# Tuning a nanobody against ribosomal protein bS16

The target is the bacterial small ribosomal subunit protein bS16.

Target sequence: MATKIRLARAGAKKKPFYQIIVADVRSRRDGRFIENVGTYDPNQNPAAVKFEEAKTLEWLGKGAQPTDTVKQILKKAGIWEKFVAKSV

Starting nanobody, numbered sequentially along its chain: QWQLVESGGGLVQAGGSLRLSCTASGFTVSSTDVGWYRQTAGNEREWVAFIYSDGILSYADSVKGRFTISRDNAKNTVYLQMNSLKPEDTAVYYCAAVITSYGGRLKIRTYWGQGTPVTVSS

Predicted complex (target, then binder):
Amino acid sequence: MATKIRLARAGAKKKPFYQIIVADVRSRRDGRFIENVGTYDPNQNPAAVKFEEAKTLEWLGKGAQPTDTVKQILKKAGIWEKFVAKSV
Amino acid sequence: QWQLVESGGGLVQAGGSLRLSCTASGFTVSSTDVGWYRQTAGNEREWVAFIYSDGILSYADSVKGRFTISRDNAKNTVYLQMNSLKPEDTAVYYCAAVITSYGGRLKIRTYWGQGTPVTVSS
């Protein structure tokens, strides 16, 4: 089963707030997802990011593909680099 | 075929500076994500700094402002400039190169060098 890690909108139309979710690549963007692994609030300065690190690393290890936006957020949080070290 | 060779480690006094080199063979550092990790006995490897193929740099909080990662594509080499060294920077420093495959699922392969020991004495 192909999975991705992506943002899902949860906030008001002009005040976006995002959940960071794991979902099947075939799922609709406003539909079901497998697991919530964090939040992203771009309305703050700097933007607020919260990851459930252990869950996130586990899904990356299972091959879940982060979208480009999520990958950048993972790099800013230092989680991508931890995943790289554990993949050996 | 893919190899990474670290050099430049040694003994240095606290407050001093050291430059580590990581020379790659079998692949091009400019098209690869390359970084530095360090390890003390009995502990997991700790990321230090990373330079991504798209030029983005990433640093661990413990080294920000003191360490600088850079790349010399002509020499196929990645450097770690370490300034204002502290005794807690003492570790074996490893270079790592990462290949990421994007298909139906994410796959990562990491290649490691043999390590270069750094000792910071006070």
């Amino acid at each position: 089963m192909a999975t991705k890690i992506r943002l899902a909108r949860a906030g008001a139309k002009k005040k976006p707030f995002y959940q960071i979710i794991v979902a099947d690549v075939r799922s609709r963007r406003d539909g079901r997802f497998i697991e919530n692994v964090g939040t992203y609030d771009p309305n703050q300065n700097p933007a607020a990011v919260k990851f459930e690190e252990a869950k996130t690393l586990e899904w990356l290890g299972k091959g879940a593909q982060p979208t480009d936006t999520v990958k950048q957020i993972l790099k800013k949080a230092g989680i991508w680099e931890k995943f790289v070290a554990k993949s050996v | 075929q893919w190899q990474l060779v670290e050099s430049g480690g040694g003994l240095v006094q606290a407050g001093g500076s050291l430059r580590l080199s990581c020379t790659a063979s079998g692949f091009t550092v400019s098209s690869t994500d390359v970084g530095w990790y360090r390890q003390t006995a009995g502990n997991e490897r700790e990321w230090v700094a990373f330079i991504y193929s798209d030029g983005i740099l990433s640093y661990a909080d413990s080294v920000k402002g003191r360490f600088t990662i850079s790349r010399d594509n002509a020499k196929n080499t990645v450097y770690l400039q370490m300034n204002s060294l502290k005794p807690e920077d003492t570790a074996v420093y490893y270079c790592a190169a990462v290949i990421t495959s994007y298909g139906g699922r994410l796959k990562i392969r990491t290649y490691w060098g043999q390590g270069t020991p750094v000792t910071v004495s006070s």

Every structure and every effect on binding described here is a computational prediction, not a measurement.

## The CDR3 and CDR2 loops

The first candidate puts glutamine in place of Gly104, a binder residue in CDR3 that only grazes the target's Ala2 and Gln65. The predicted result is no net effect on binding. Gln104 forms a backbone hydrogen bond to Gln65, but its side chain appears to add little. The starting nanobody remains the working design, the best so far and the basis for the next candidate.

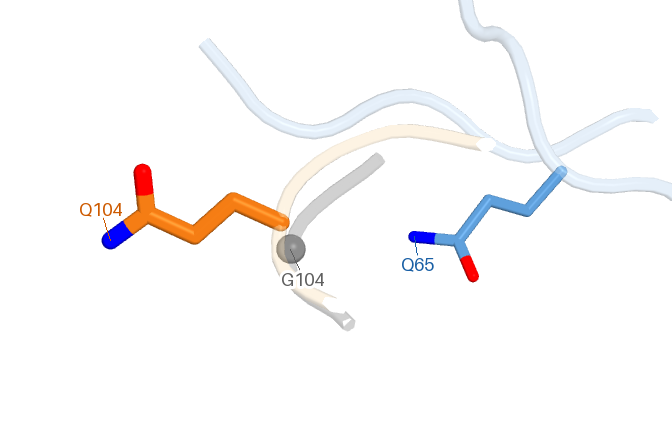
Glutamine in place of Gly104 beside target Gln65, with the old side chain gray, the new one orange and target residues blue. Dashes in these pictures mark polar contacts in a single prediction; the text goes by what most predictions agree on, which may be fewer bonds.

Next come phenylalanine in place of Ile56 in CDR2, and proline in place of Tyr102 and isoleucine in place of Leu106 in CDR3. Ile56 brushes target Gln72, and Tyr102 hydrogen-bonds to target Lys71. Leu106 nestles against the target's Gly63, Gln65, Trp80 and Phe83, sharing a backbone hydrogen bond with Gly63. With these mutations, binding is likely to be poorer. No reliable bound structure emerges, and the blame cannot be divided among them.

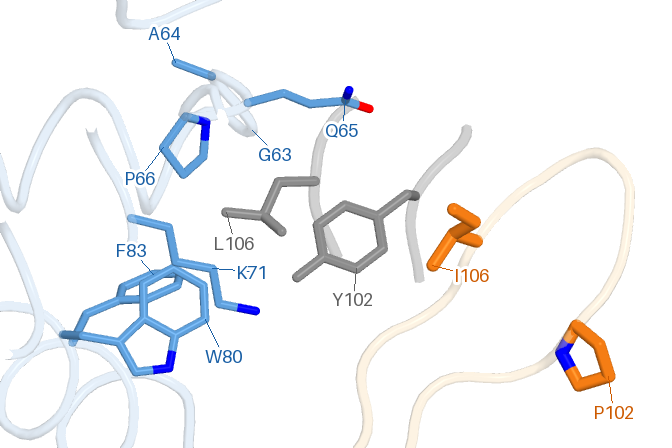
Isoleucine in place of Leu106 and proline in place of Tyr102, overlaid on the working design's pose near target Gly63, Lys71, Trp80 and Phe83.

Another candidate carries leucine in place of Phe50, arginine in place of Ser58 and alanine in place of Gly103. In CDR2, Phe50 rests on target Glu81 and Ser58 hydrogen-bonds to it, while in CDR3 the Gly103 backbone bonds to target Gln65. Predicted affinity falls. The binder's placement becomes uncertain, so disruption around Glu81 is only a possible cause.

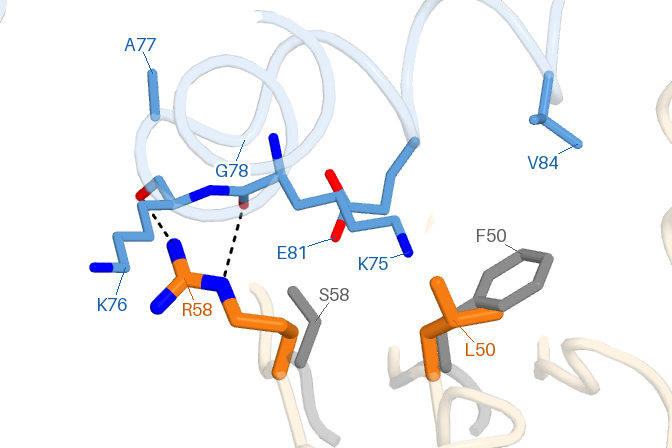
Arginine in place of Ser58 and leucine in place of Phe50, near target Lys75, Lys76, Glu81 and Val84.

Tyrosine in place of Leu106 changes only the residue lying against the target's Gly63, Gln65, Trp80 and Phe83. This mutation is predicted to weaken the interaction. There is no trustworthy pose to inspect, but a bulky ring may fit poorly where leucine sat.

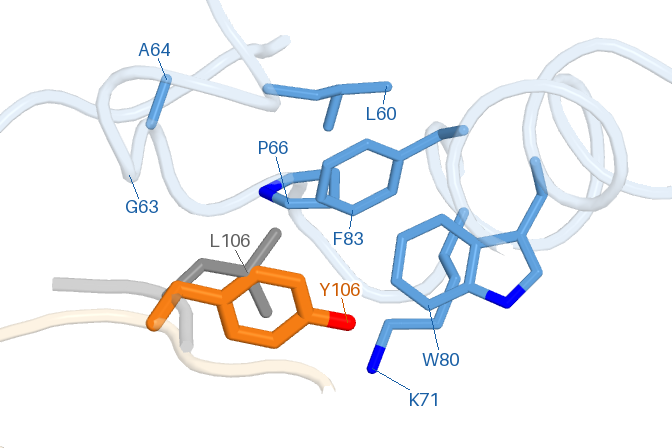
Tyrosine in place of Leu106, among target Leu60, Gly63, Trp80 and Phe83.

CDR3 now takes glutamate in place of Gly103, proline in place of Gly104 and leucine in place of Ile108. Gly103 bonds to target Gln65 through its backbone, Gly104 skims the surface, and Ile108 contacts target Trp80, Phe83 and Ser87. What follows in the prediction is impaired binding, with no dependable pose. Replacing adjacent glycines could restrict the loop's shape, though this candidate cannot separate the effects.

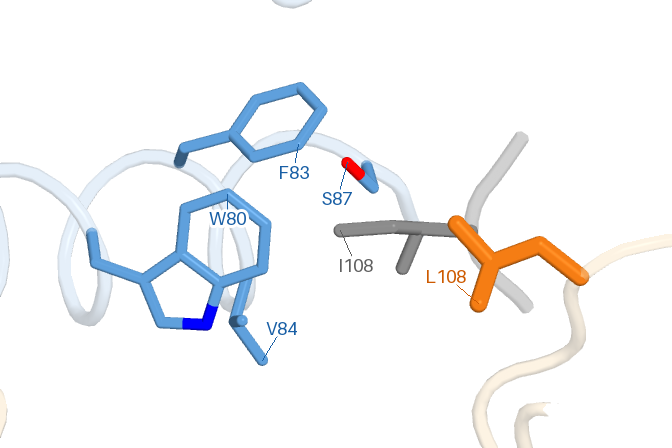
Leucine in place of Ile108, overlaid on the working design's pose beside target Trp80, Phe83, Val84 and Ser87.

A different CDR3 combination uses asparagine in place of Thr100, arginine in place of Tyr102 and valine in place of Leu106. Thr100 lightly touches target Trp80, Tyr102 bonds to target Lys71, and Leu106 lies between the target's Gly63 loop and Trp80 helix. Binding is expected to be poorer. The complex is too uncertain to interpret, although valine may be too short to reach leucine's partners.

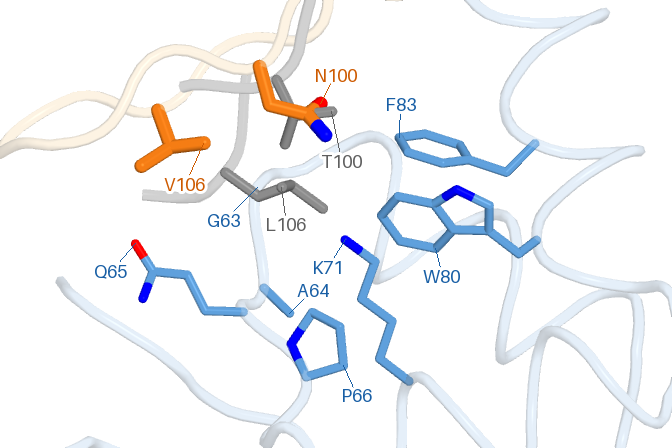
Valine in place of Leu106 and asparagine in place of Thr100, overlaid on the working design's pose near target Gly63, Gln65, Trp80 and Phe83.

Glutamate in place of Tyr102 replaces the side chain that hydrogen-bonds to target Lys71. Computed affinity holds steady. Glu102 sits near the like-charged target Asp68, and the salt bridge from framework Glu44 to target Lys86 disappears. Both look unfavorable, so the contacts do not explain the tolerance.

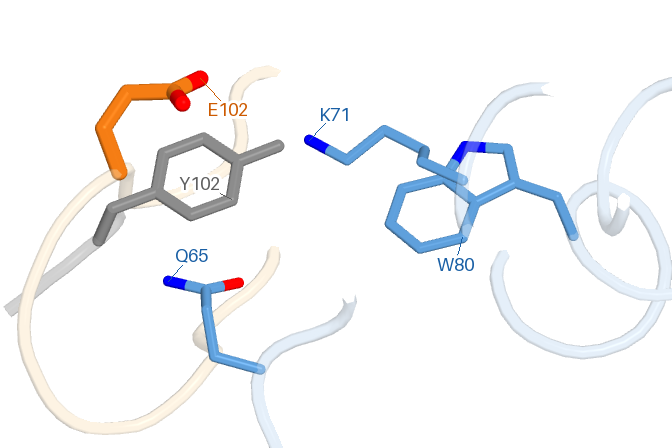
Glutamate in place of Tyr102, with target Gln65, Lys71 and Trp80.

Proline in place of Gly104, which skims target Ala2 and Gln65, now appears alone. It leaves the modelled interaction about as strong as before. Pro104 just reaches Ala2, and binder Leu106 gains contact with target Ala64. The loop apparently accepts a rigid residue here. The starting nanobody is still the working design.

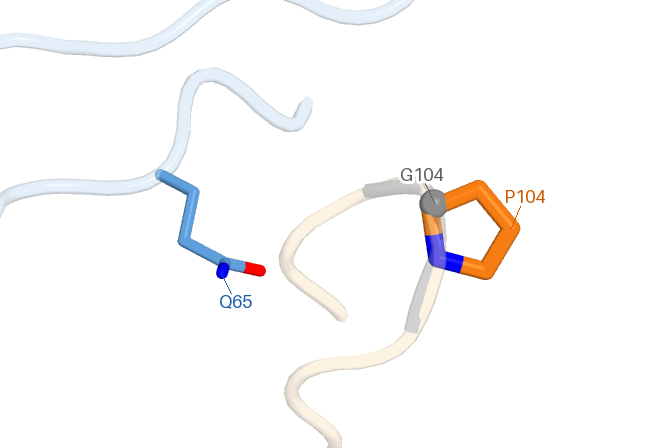
Proline in place of Gly104, beside target Gln65.

## Around the target's Lys75 and Trp80

This candidate has methionine in place of Ile56, alanine in place of Tyr102 and leucine in place of Ile108. On the target, the old residues respectively brush Gln72, bond to Lys71, and lean on Trp80, Phe83 and Ser87. The predicted result is enhanced binding, and this becomes the working design.

Met56 now lies against target Lys75, Ala102 only grazes target Gln65, and Leu108 adds target Val84 to the isoleucine's contacts. Better nonpolar packing plausibly outweighs the lost hydrogen bond, but no single mutation can take the credit.

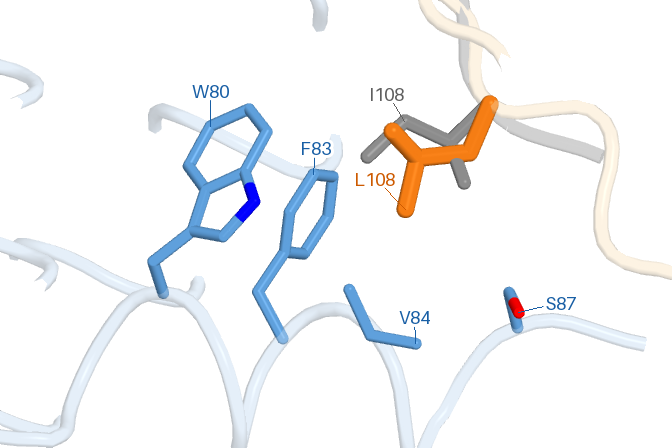
Leucine in place of Ile108, with target Trp80, Phe83, Val84 and Ser87.

With leucine in place of Met56, the CDR2 residue resting on target Lys75, binding is likely to be comparable. Leucine keeps that contact, and binder Tyr52 gains packing against target Glu81. Either nonpolar side chain seems able to cover the lysine's hydrocarbon stem. Methionine stays.

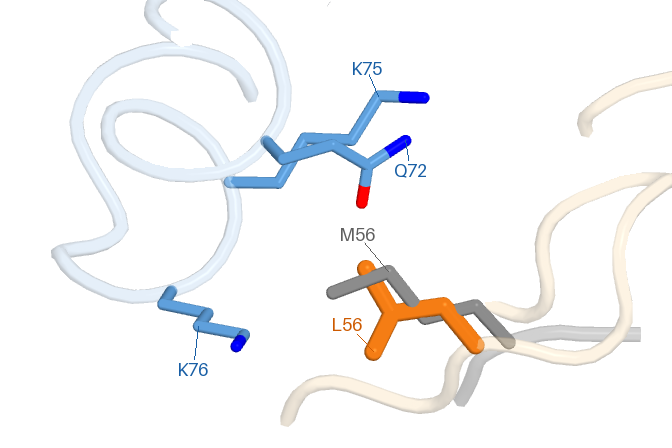
Leucine in place of Met56, near target Gln72, Lys75 and Lys76.

Next is phenylalanine in place of Leu106, which currently touches target Leu60, Gly63, Gln65, Trp80 and Phe83 and keeps its backbone bond to Gly63. Predicted affinity falls sharply, and no convincing bound arrangement is found. Since phenylalanine is also nonpolar, the site probably selects for size and shape as well.

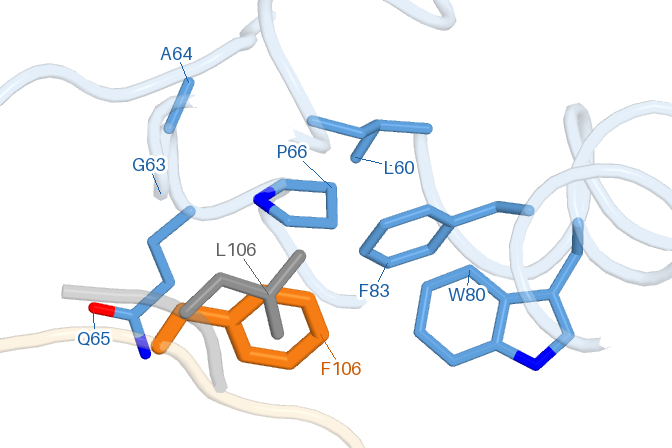
Phenylalanine in place of Leu106, among target Leu60, Gly63, Gln65, Trp80 and Phe83.

Lysine in place of Ile99 alters a CDR3 position with no consistent target contact. The mutation is predicted to strengthen the interaction, and it joins the working design.

Lys99 makes no lasting contact either, but other residues shift. Binder Phe50 and Arg109 gain packing on target Val84 and Val88, respectively, and the Gly103 backbone bonds to target Gln65. Meanwhile, binder Tyr37, Glu44 and Thr100 lose their respective contacts with target Val84, Lys86 and Trp80. The benefit may come indirectly through loop shape, though these trades do not establish why.

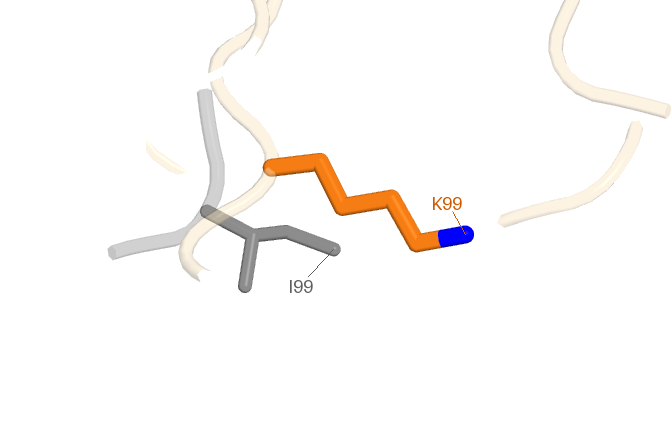
Lysine in place of Ile99, with no target residue close enough to be drawn.

## The edges of the target's Glu81 helix

Threonine in place of Ser58 adds a methyl group to a CDR2 residue that hydrogen-bonds to target Glu81. What follows is a predicted gain in binding, and the working design takes on Thr58. It keeps the bond and also presses against target Lys75, while binder Met56 reaches target Lys76. The added packing is the likely benefit.

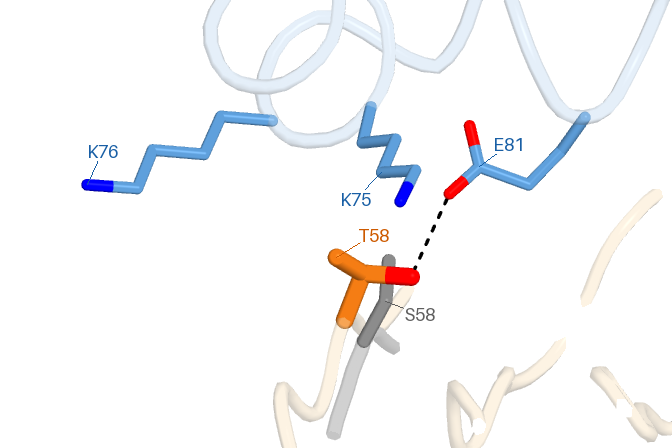
Threonine in place of Ser58, with target Lys75, Lys76 and Glu81.

Isoleucine in place of Thr58 removes the hydroxyl from this residue, which touches target Lys75 and bonds to target Glu81. Binding is expected to be similar. Ile58 loses the bond but contacts both Lys75 and Lys76 on the target, so packing may compensate. Threonine is retained.

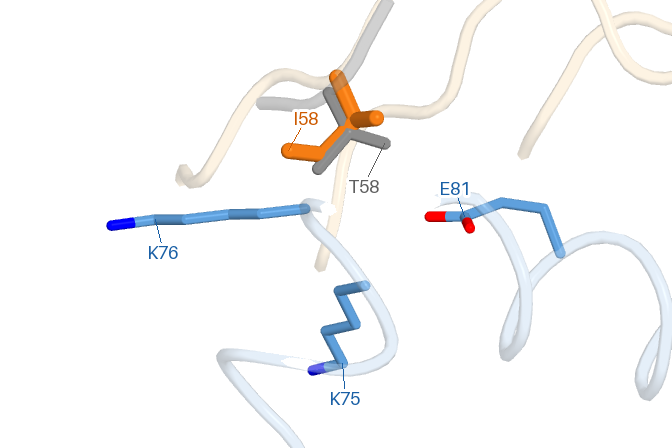
Isoleucine in place of Thr58, with target Lys75, Lys76 and Glu81.

Near the end of CDR3 comes asparagine in place of Thr110. The threonine rests on target Val84, hydrogen-bonds to the backbone of target Val84 and Ser87, and pairs its own backbone with Ser87. Modelled affinity drops, so Thr110 stays.

Asn110 keeps the side-chain bonds, but loses the Val84 packing and moves its backbone bond to target Val88. Binder Tyr37 and Leu108 gain contacts with Val84 and Ser87, respectively, without making up the difference. Threonine's compact mix of polar and nonpolar groups seems to fit better.

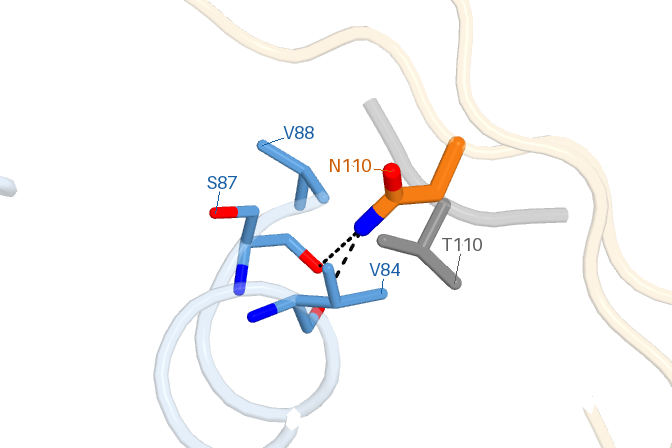
Asparagine in place of Thr110, beside target Val84, Ser87 and Val88.

Phenylalanine in place of Tyr52 trims a CDR2 side chain that lies on target Lys75 and Trp80 and hydrogen-bonds to target Glu81. This leaves predicted binding essentially unchanged. Phe52 packs against all of those partners without the bond, suggesting that the hydroxyl is dispensable. The working design keeps tyrosine.

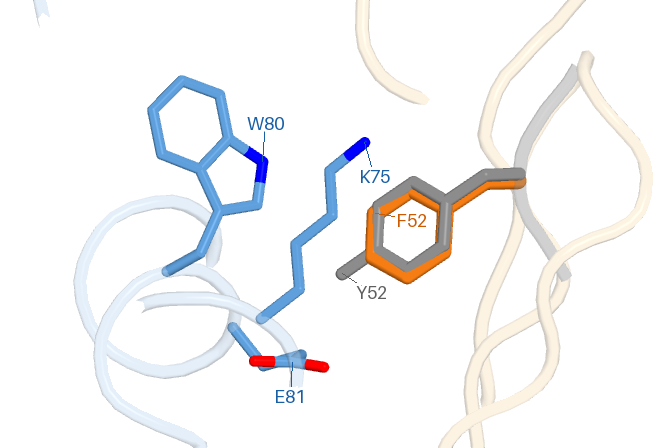
Phenylalanine in place of Tyr52, with target Lys75, Trp80 and Glu81.

## CDR3 from the target's Gly63 loop to its tail

Tyrosine in place of Leu106 returns in the current working design, where leucine still contacts target Leu60, Gly63, Gln65, Trp80 and Phe83. The computed effect is impaired binding. Tyr106 touches the same residues plus target Ala64, but the backbone hydrogen bond to Gly63 is gone. The larger ring may push the backbones apart, and leucine stays.

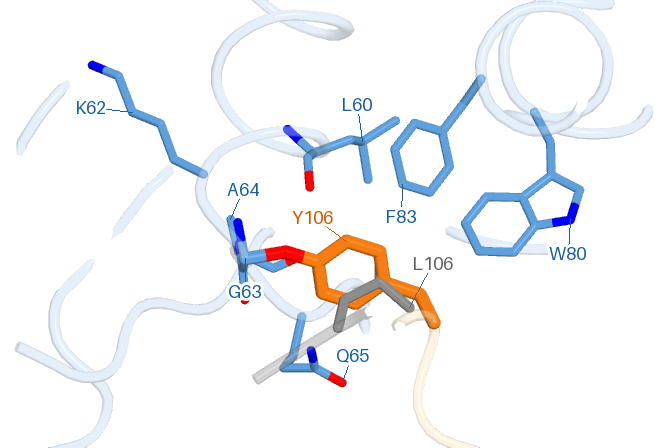
Tyrosine in place of Leu106, among target Leu60, Gly63, Ala64, Gln65, Trp80 and Phe83.

Another candidate combines glutamate in place of Lys99, glycine in place of Arg105 and valine in place of Thr110. Lys99 has no regular target partner, Arg105 hydrogen-bonds to the backbone of target Lys62, and Thr110 bonds to target Val84 and Ser87. With these mutations, binding is likely to be far poorer.

Glu99 still lacks a partner, Gly105 merely grazes target Gln65, and Val110 keeps only the Val84 packing. Binder Leu106 loses its bond to target Gly63, while Phe50 and Thr58 lose packing on target Val84 and Lys75, respectively. Lost hydrogen bonds along CDR3 are a plausible cause, though no mutation is isolated.

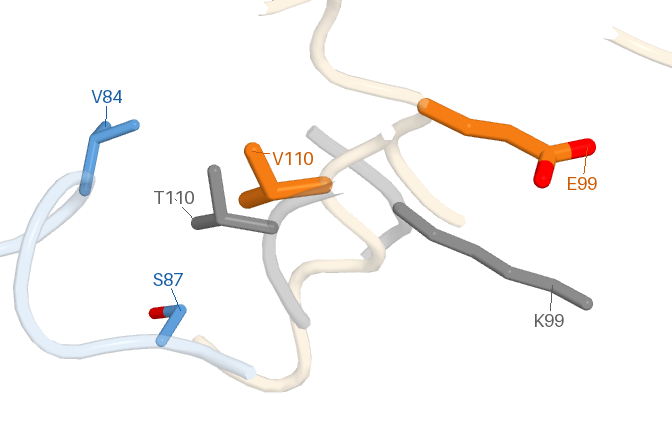
Valine in place of Thr110 and glutamate in place of Lys99, with target Val84 and Ser87.

## The whole interface

The best design overall carries Met56, Thr58, Lys99, Ala102 and Leu108. It is predicted to bind far better than the starting nanobody, with a confidently modelled interface.

Its sequence: QWQLVESGGGLVQAGGSLRLSCTASGFTVSSTDVGWYRQTAGNEREWVAFIYSDGMLTYADSVKGRFTISRDNAKNTVYLQMNSLKPEDTAVYYCAAVKTSAGGRLKLRTYWGQGTPVTVSS

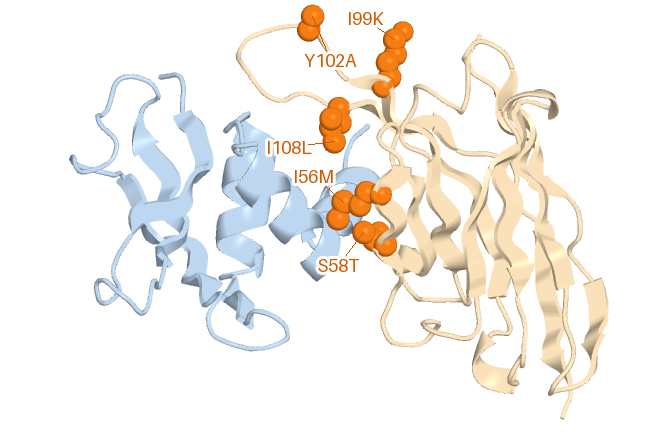
The whole final complex, with the target pale blue, the binder pale orange and side chains that differ from the start shown as orange spheres.

The predictions favor a binder that covers the target's Trp80, Phe83 and Val84 with moderately sized nonpolar side chains. Leucine at binder position 106 is the clearest preference, and leucine at 108 belongs to a favorable combination. Binder Tyr37, Trp47, Phe50, Val98 and Trp112 complete the surface along target Gly78 to Ala85, although none is varied alone.

Around target Lys75, Lys76 and Glu81, the predictions favor packing from CDR2: tyrosine or phenylalanine at 52, methionine or leucine at 56, and threonine or isoleucine at 58. The hydrogen bond to Glu81 from either 52 or 58 can be spared, but removing just that pair together is untested. In CDR3, they favor threonine at 110, which both packs and bonds to the target backbone, and lysine at 99, for reasons the contacts leave unclear. Binder positions 102 and 104 look more forgiving.

The changes to avoid, by these predictions, are aromatic rings at 106 and asparagine at 110. Combinations that put isoleucine or valine at 106, replace Gly103, or strip the hydrogen-bonding side chains from 105 and 110 also fare poorly, though their individual costs are unknown.